Design review of an antibody Fv against a ketosteroid isomerase-like protein

The target, a ketosteroid isomerase-like protein from Actinomycetes: MSSETRTDRFAAALHRMDEGDPAPLLEQFAEGATLQRPEKDASGAAQDPEAFWQQYRDVFSSLSTEFSAVREEGDLGVLEWTSTGTLTTGREVSYAGVSLLEFSGDEVERFATYYDTAAFVSPEA

The starting Fv: VH: QVQLVQSGAEVKKPGSSVKVSCKASGYTSKFPNISWVRQAPGQGLEWMGRIDTYEDEINYAQKFQGRVTITADKSTSTAYMELSSLRSEDTAVYYCARELSFLGLELLLLYWGQGTTVTVSS VL: QSVLTQPPSASGTPGQRVTISCSGSSSNIGSYGVNWYQQLPGTAPKLLIYDNNERLRGVPDRFSGSKSGTSASLAISGLQSEDEADYYCAAAGGNGKYIVFGGGIKLTVL

The site combined a polar helical face around Gln54 and Asp58, a hydrophobic patch including Val59 and Phe120, and a stretch from Leu87 to Arg91. Binder residues are marked HC (heavy chain) or LC (light chain), unmarked residues are the target's, and numbering is sequential along each chain. All structures and binding effects described here were computed, not measured.

Step 1, HC F102I, was predicted to strengthen binding. In CDR-H3, HC Phe102 had rested against Glu39, Tyr56, Val59, Phe60 and Phe120, whereas isoleucine met Leu87 and Phe120. The smaller, branched side chain may have fitted the patch better. Elsewhere, LC Glu54 gained contact with Ser122, while LC Asp51 lost its salt bridge to Arg91. This became the running best.

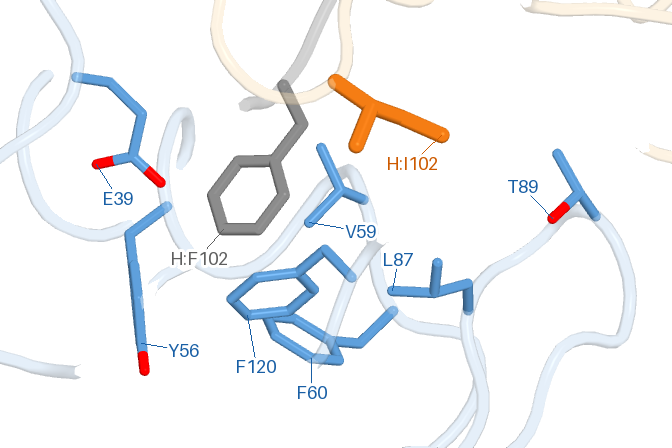
HC F102I, with the old side chain gray, the new one orange and target residues, including Val59, Leu87 and Phe120, blue. Only one of the repeated predictions is pictured each time, with dashes for its possible hydrogen bonds; the text goes by what most predictions agree on, which may be fewer bonds.

In step 2, HC L103E was predicted to weaken binding greatly. This CDR-H3 leucine had lain against Glu39, Thr117 and Phe120, and glutamate kept only Thr117. A negative charge probably sat poorly between an aromatic ring and another acid.

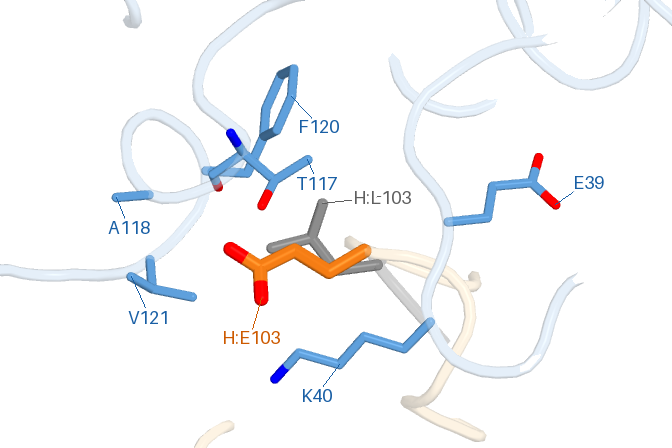
HC L103E beside Glu39, Thr117 and Phe120.

Step 3 combined HC K30Y + HC I102G + LC L56P and was predicted to bind more tightly. In CDR-H1, tyrosine exchanged a salt bridge to Glu50 for a hydrogen bond to Asp48 and packing along Glu50, Ala51 and Gln54. HC Gly102 only grazed Val59, as LC Pro56 in CDR-L2 did Thr89. The pose shifted, giving HC Arg98 a salt bridge to Asp58 and HC Leu103 a backbone hydrogen bond to Glu39. No single swap could be credited, and all three were carried forward.

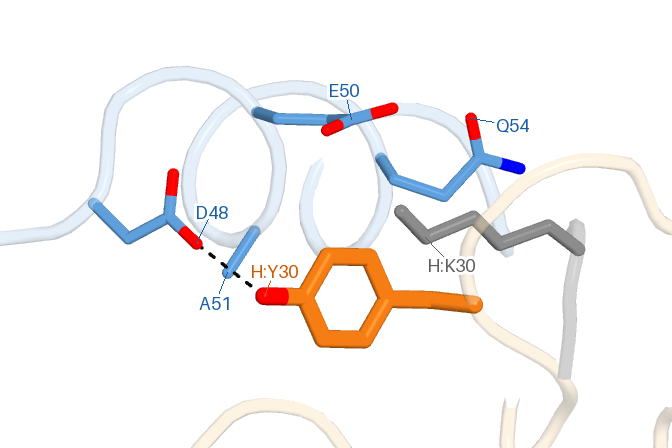
HC K30Y beside Asp48, Glu50, Ala51 and Gln54.

Step 4, HC Y54H, was predicted to be very harmful. The CDR-H2 tyrosine had covered Ala51, Gln54, Gln55 and Asp58 and hydrogen-bonded to Asp58. Histidine engaged only Gln55, suggesting that its shorter ring could not span the helical face.

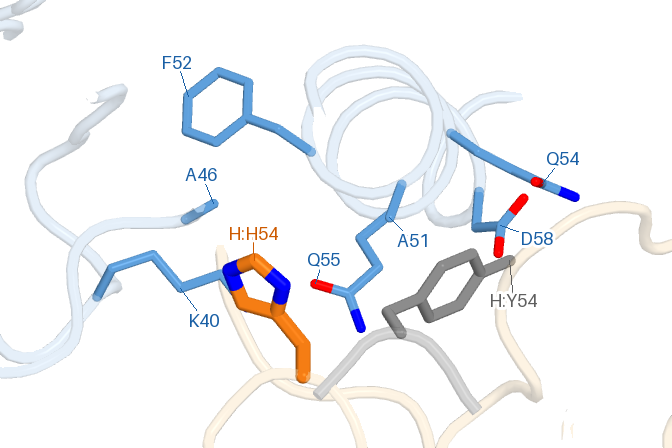
HC Y54H beside Ala51, Gln54, Gln55 and Asp58.

Step 5, HC Y30K + HC D56N + HC G102I, left predicted binding about the same. HC Lys30 paired with Glu50, HC Ile102 met Val59, Leu87 and Phe120, and HC position 56 had no stable contact either way. The loss of hydrogen bonds from HC Arg98 and HC Leu103 may have offset the added packing. The step 3 design remained the running best.

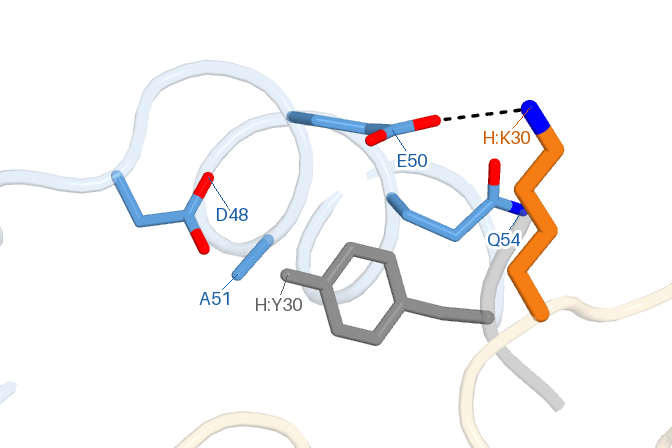
HC Y30K with Asp48, Glu50 and Gln54.

HC Y30S + HC L105F + HC E106D, step 6, was predicted to be harmless, without a gain, and was not kept. Serine hydrogen-bonded to Asp58, and HC Phe105 settled against Val59, Leu87 and Thr89, which leucine had only brushed. HC position 106 stayed out of steady contact. Against these additions, HC Arg98 lost its salt bridge and HC Leu100 left Val59.

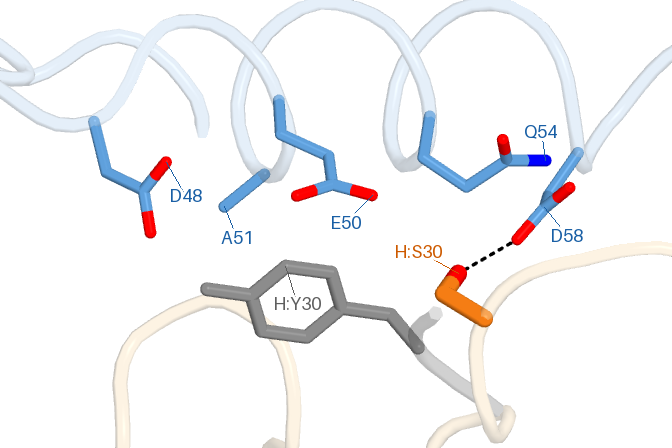
HC Y30S with Glu50, Gln54 and Asp58.

Step 7, HC Y54R + HC R98T + HC L100F, was predicted to diminish binding sharply. It replaced two hydrogen-bond partners of Asp58 and a leucine lying on Val59. The variant could not be placed reliably, so its contacts and each swap's share of the damage remained unknown.

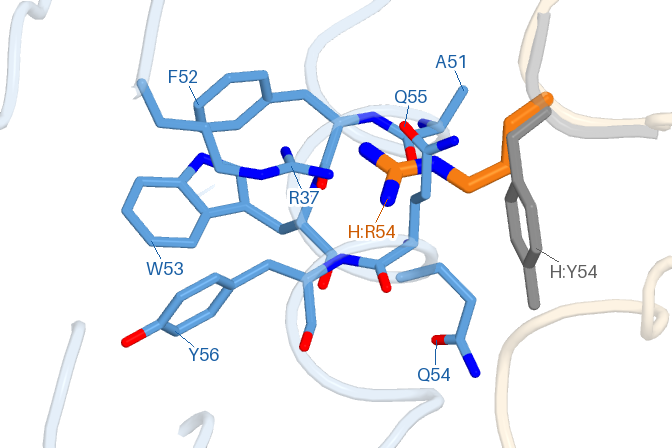
HC Y54R near Ala51, Gln54 and Gln55, with the variant laid onto the earlier design's pose.

With HC S29N in step 8, predicted binding hardly changed. This CDR-H1 residue traded a hydrogen bond to Glu50 for one from its backbone to Gln54. HC Tyr54 lost its bond to Asp58, which suggested that this bond alone did not explain the tyrosine's value. The swap was not kept.

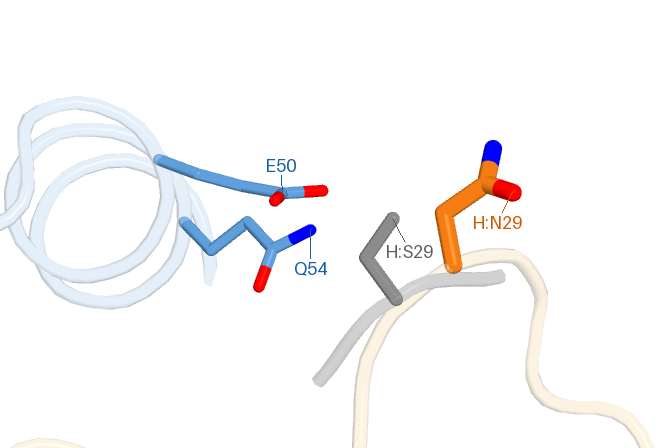
HC S29N beside Glu50 and Gln54.

Step 9, HC L103I, was also predicted to be neutral and was set aside. Isoleucine preserved the backbone bond to Glu39 and the contacts with Val59, Phe60 and Phe120, adding Leu87 and Val93. Either aliphatic side chain apparently served here.

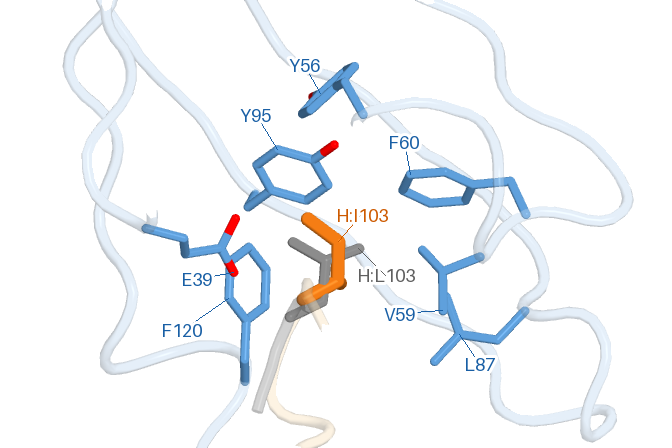
HC L103I among Glu39, Val59, Phe60, Leu87 and Phe120.

The step 10 variant, HC Y30K + LC P56L + LC I99A, was predicted to bind more weakly. Lysine formed a salt bridge with Asp48 and kept Gln54 but gave up Glu50 and Ala51. LC Leu56 leaned on Thr89, and LC position 99 in CDR-L3 had no lasting contact before or after. The contacts did not single out a cause.

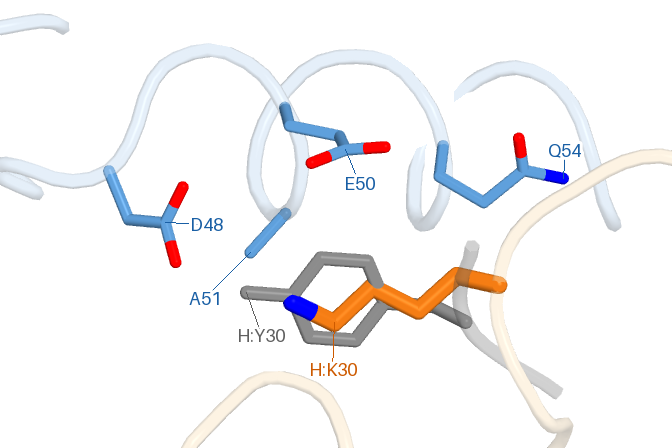
HC Y30K near Asp48, Glu50, Ala51 and Gln54.

Step 11, HC D52W + LC Y50T + LC R57N, was predicted to weaken binding severely. The CDR-H2 tryptophan reached Ala42, but replacing framework residue LC Tyr50 removed its hydrogen bond and packing with Thr89. LC Asn57 retained the backbone bond to Thr89 without arginine's contact with Gly90. A looser hold on this stretch was one plausible cause, though HC Tyr30 and HC Tyr54 also lost some packing.

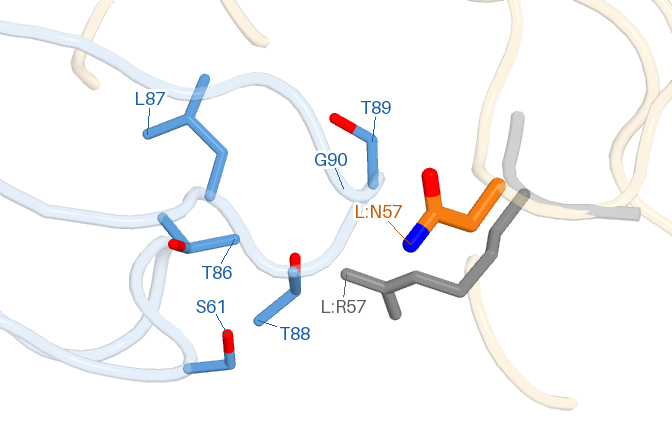
LC R57N beside Thr88, Thr89 and Gly90.

In step 12, HC Y30K + HC G102I + LC D51V was predicted to boost binding. HC Lys30 touched Gln54, HC Ile102 met Leu87 and Phe120, and the CDR-L2 valine replaced a salt bridge to Arg91 with hydrophobic contact on Val121. The pose shifted, bringing HC Leu103 and LC Glu54 onto Val121 too. Step 5 had shared both HC swaps without a gain, which pointed to LC Val51, although its additional HC D56N blurred the comparison. This became the running best.

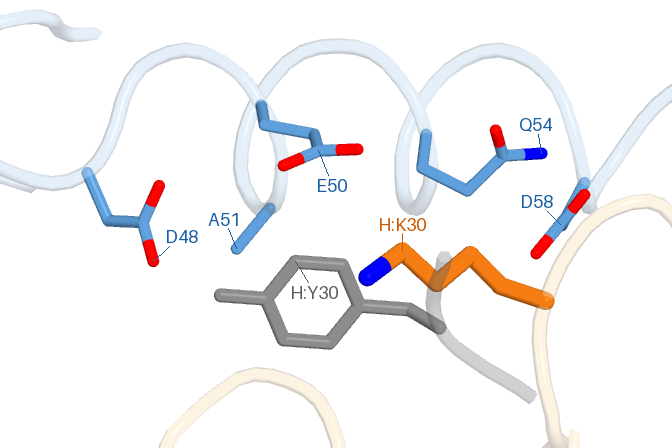
HC Y30K with Glu50, Gln54 and Asp58.

Step 13, HC I102G alone, was predicted to be harmful. Glycine gave up Leu87 and Phe120, and HC Leu103 moved from Thr117 and Val121 toward Tyr56, Val59 and Phe60. In this background, isoleucine seemed both to fill the patch and to position its neighbour, although glycine had been part of the favorable combination in step 3.

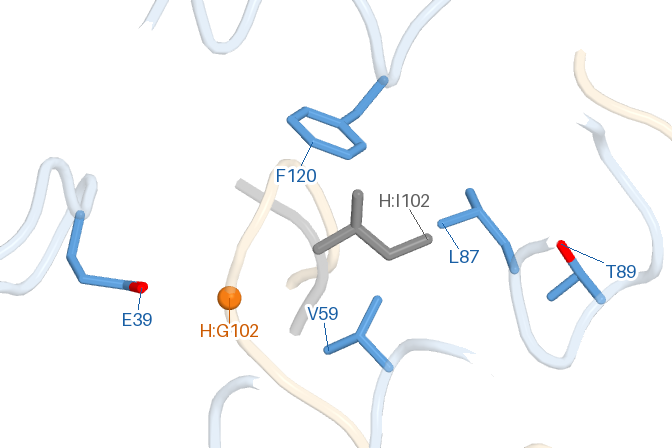
HC I102G beside Val59, Leu87 and Phe120.

HC K30T, step 14, was predicted to make little difference to binding. Threonine left Gln54 and only skimmed Asp58, so the lysine's contact appeared dispensable.

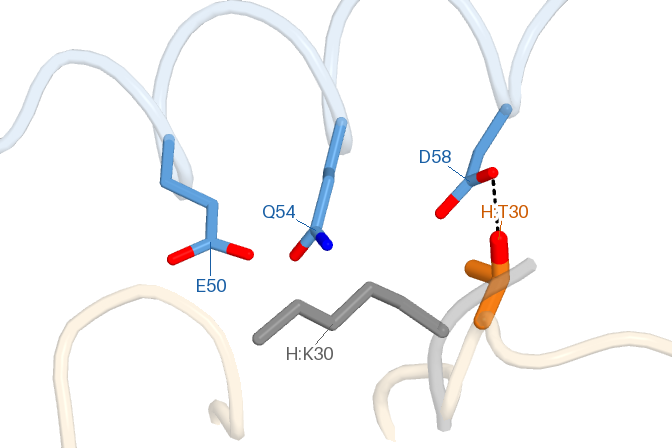
HC K30T near Glu50, Gln54 and Asp58.

Step 15, HC K30N, was likewise predicted to be harmless. Asparagine lay against Gln54 as lysine had, implying that no positive charge was needed. Neither swap displaced the running best.

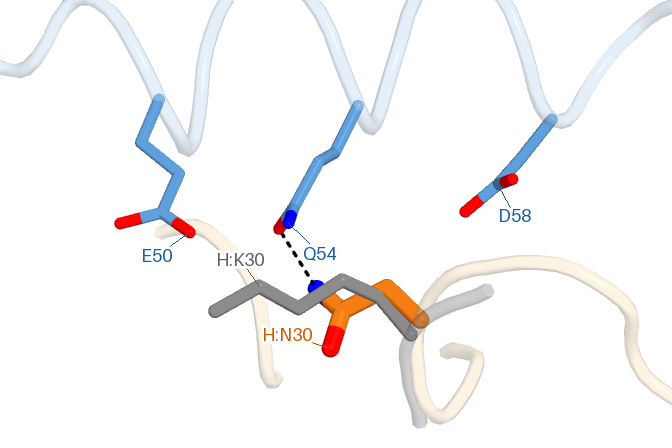
HC K30N near Glu50, Gln54 and Asp58.

Step 16, HC I102R + LC E54W + LC P56S, was predicted to diminish binding. LC Glu54 had held Arg91 by a salt bridge and Ser122 by hydrogen bonds. The Fv now took a different pose, with tryptophan against Arg9, Ala12, Ala13, Arg16 and Pro24, serine bonded to Glu27, and the HC Arg102 backbone bonded to Glu50. Losing both the acid and the hydrophobic isoleucine may have made the original site less favorable.

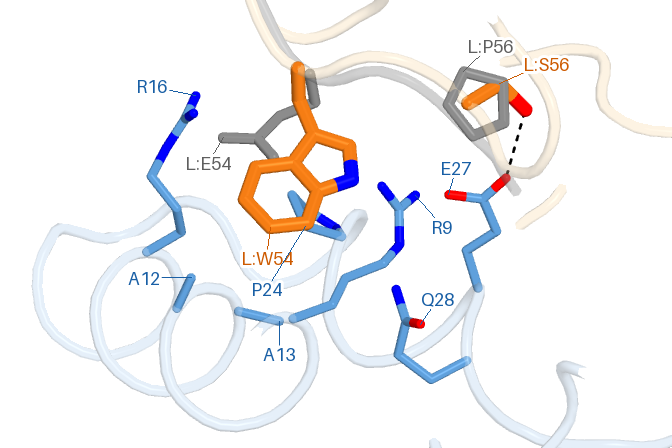
LC E54W + LC P56S near Arg9, Arg16, Pro24 and Glu27, with the old binder laid onto the new pose.

In step 17, HC K30T + HC L107N + LC N95G was predicted to bind far more weakly. None of the new residues held a stable contact, whereas HC Lys30 had touched Gln54 and LC Asn95 had grazed Ala42. HC Ile102 moved from Leu87 and Phe120 to Arg37, Gln55 and Val59, and HC Leu100 lost Val59. Since HC K30T alone had been neutral, one or both of the other swaps probably disturbed CDR-H3 indirectly.

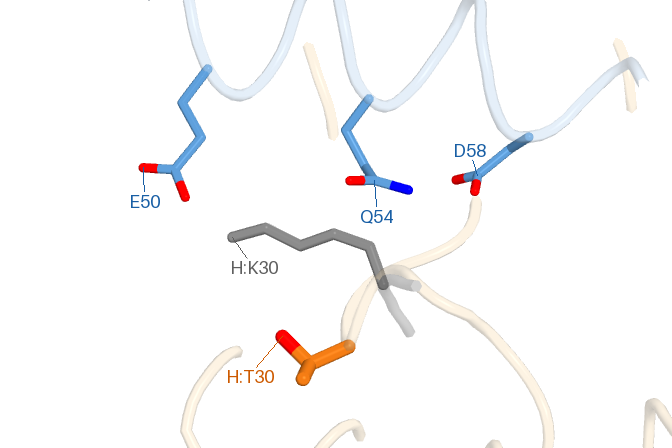
HC K30T with Glu50, Gln54 and Asp58.

The step 12 design ranked highest and was predicted to bind far more tightly than the start, from which it differed by HC F102I + LC D51V + LC L56P.

Its sequence: VH: QVQLVQSGAEVKKPGSSVKVSCKASGYTSKFPNISWVRQAPGQGLEWMGRIDTYEDEINYAQKFQGRVTITADKSTSTAYMELSSLRSEDTAVYYCARELSILGLELLLLYWGQGTTVTVSS VL: QSVLTQPPSASGTPGQRVTISCSGSSSNIGSYGVNWYQQLPGTAPKLLIYVNNERPRGVPDRFSGSKSGTSASLAISGLQSEDEADYYCAAAGGNGKYIVFGGGIKLTVL

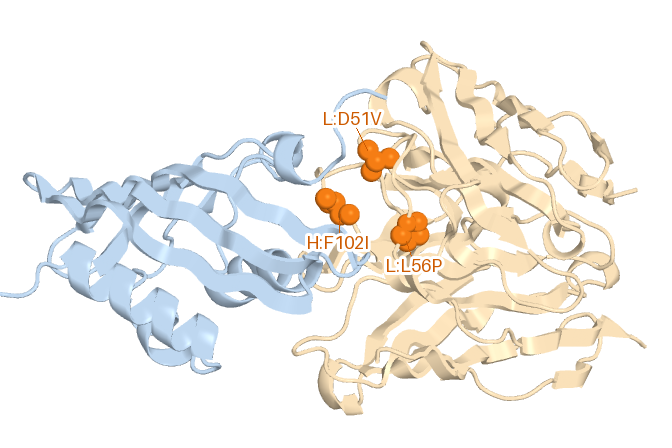
The whole final complex, with the target pale blue, the binder pale orange and side chains that differ from the start as orange spheres.

Overall, the predictions favored an aliphatic CDR-H3 tip with polar anchors around it. That meant HC Leu100 on Val59, HC Ile102 on Leu87 and Phe120, and HC Leu103 on Thr117 and Val121, probably helped by a small hydrophobic residue at LC position 51. On the helical face they favored HC Tyr54, accompanied by HC Arg98 at the Asp58 backbone. LC Tyr50 and the LC Arg57 backbone held Thr89, and LC Glu54 held Arg91 and Ser122, though these were changed only in combinations. HC position 30 accepted several polar side chains. The predictions argued against an acid at HC position 103, histidine at HC position 54, glycine at HC position 102 in the final background, and replacing several anchors at once. They also suggested care with residues such as HC Leu107, which may support a loop without steadily touching the target.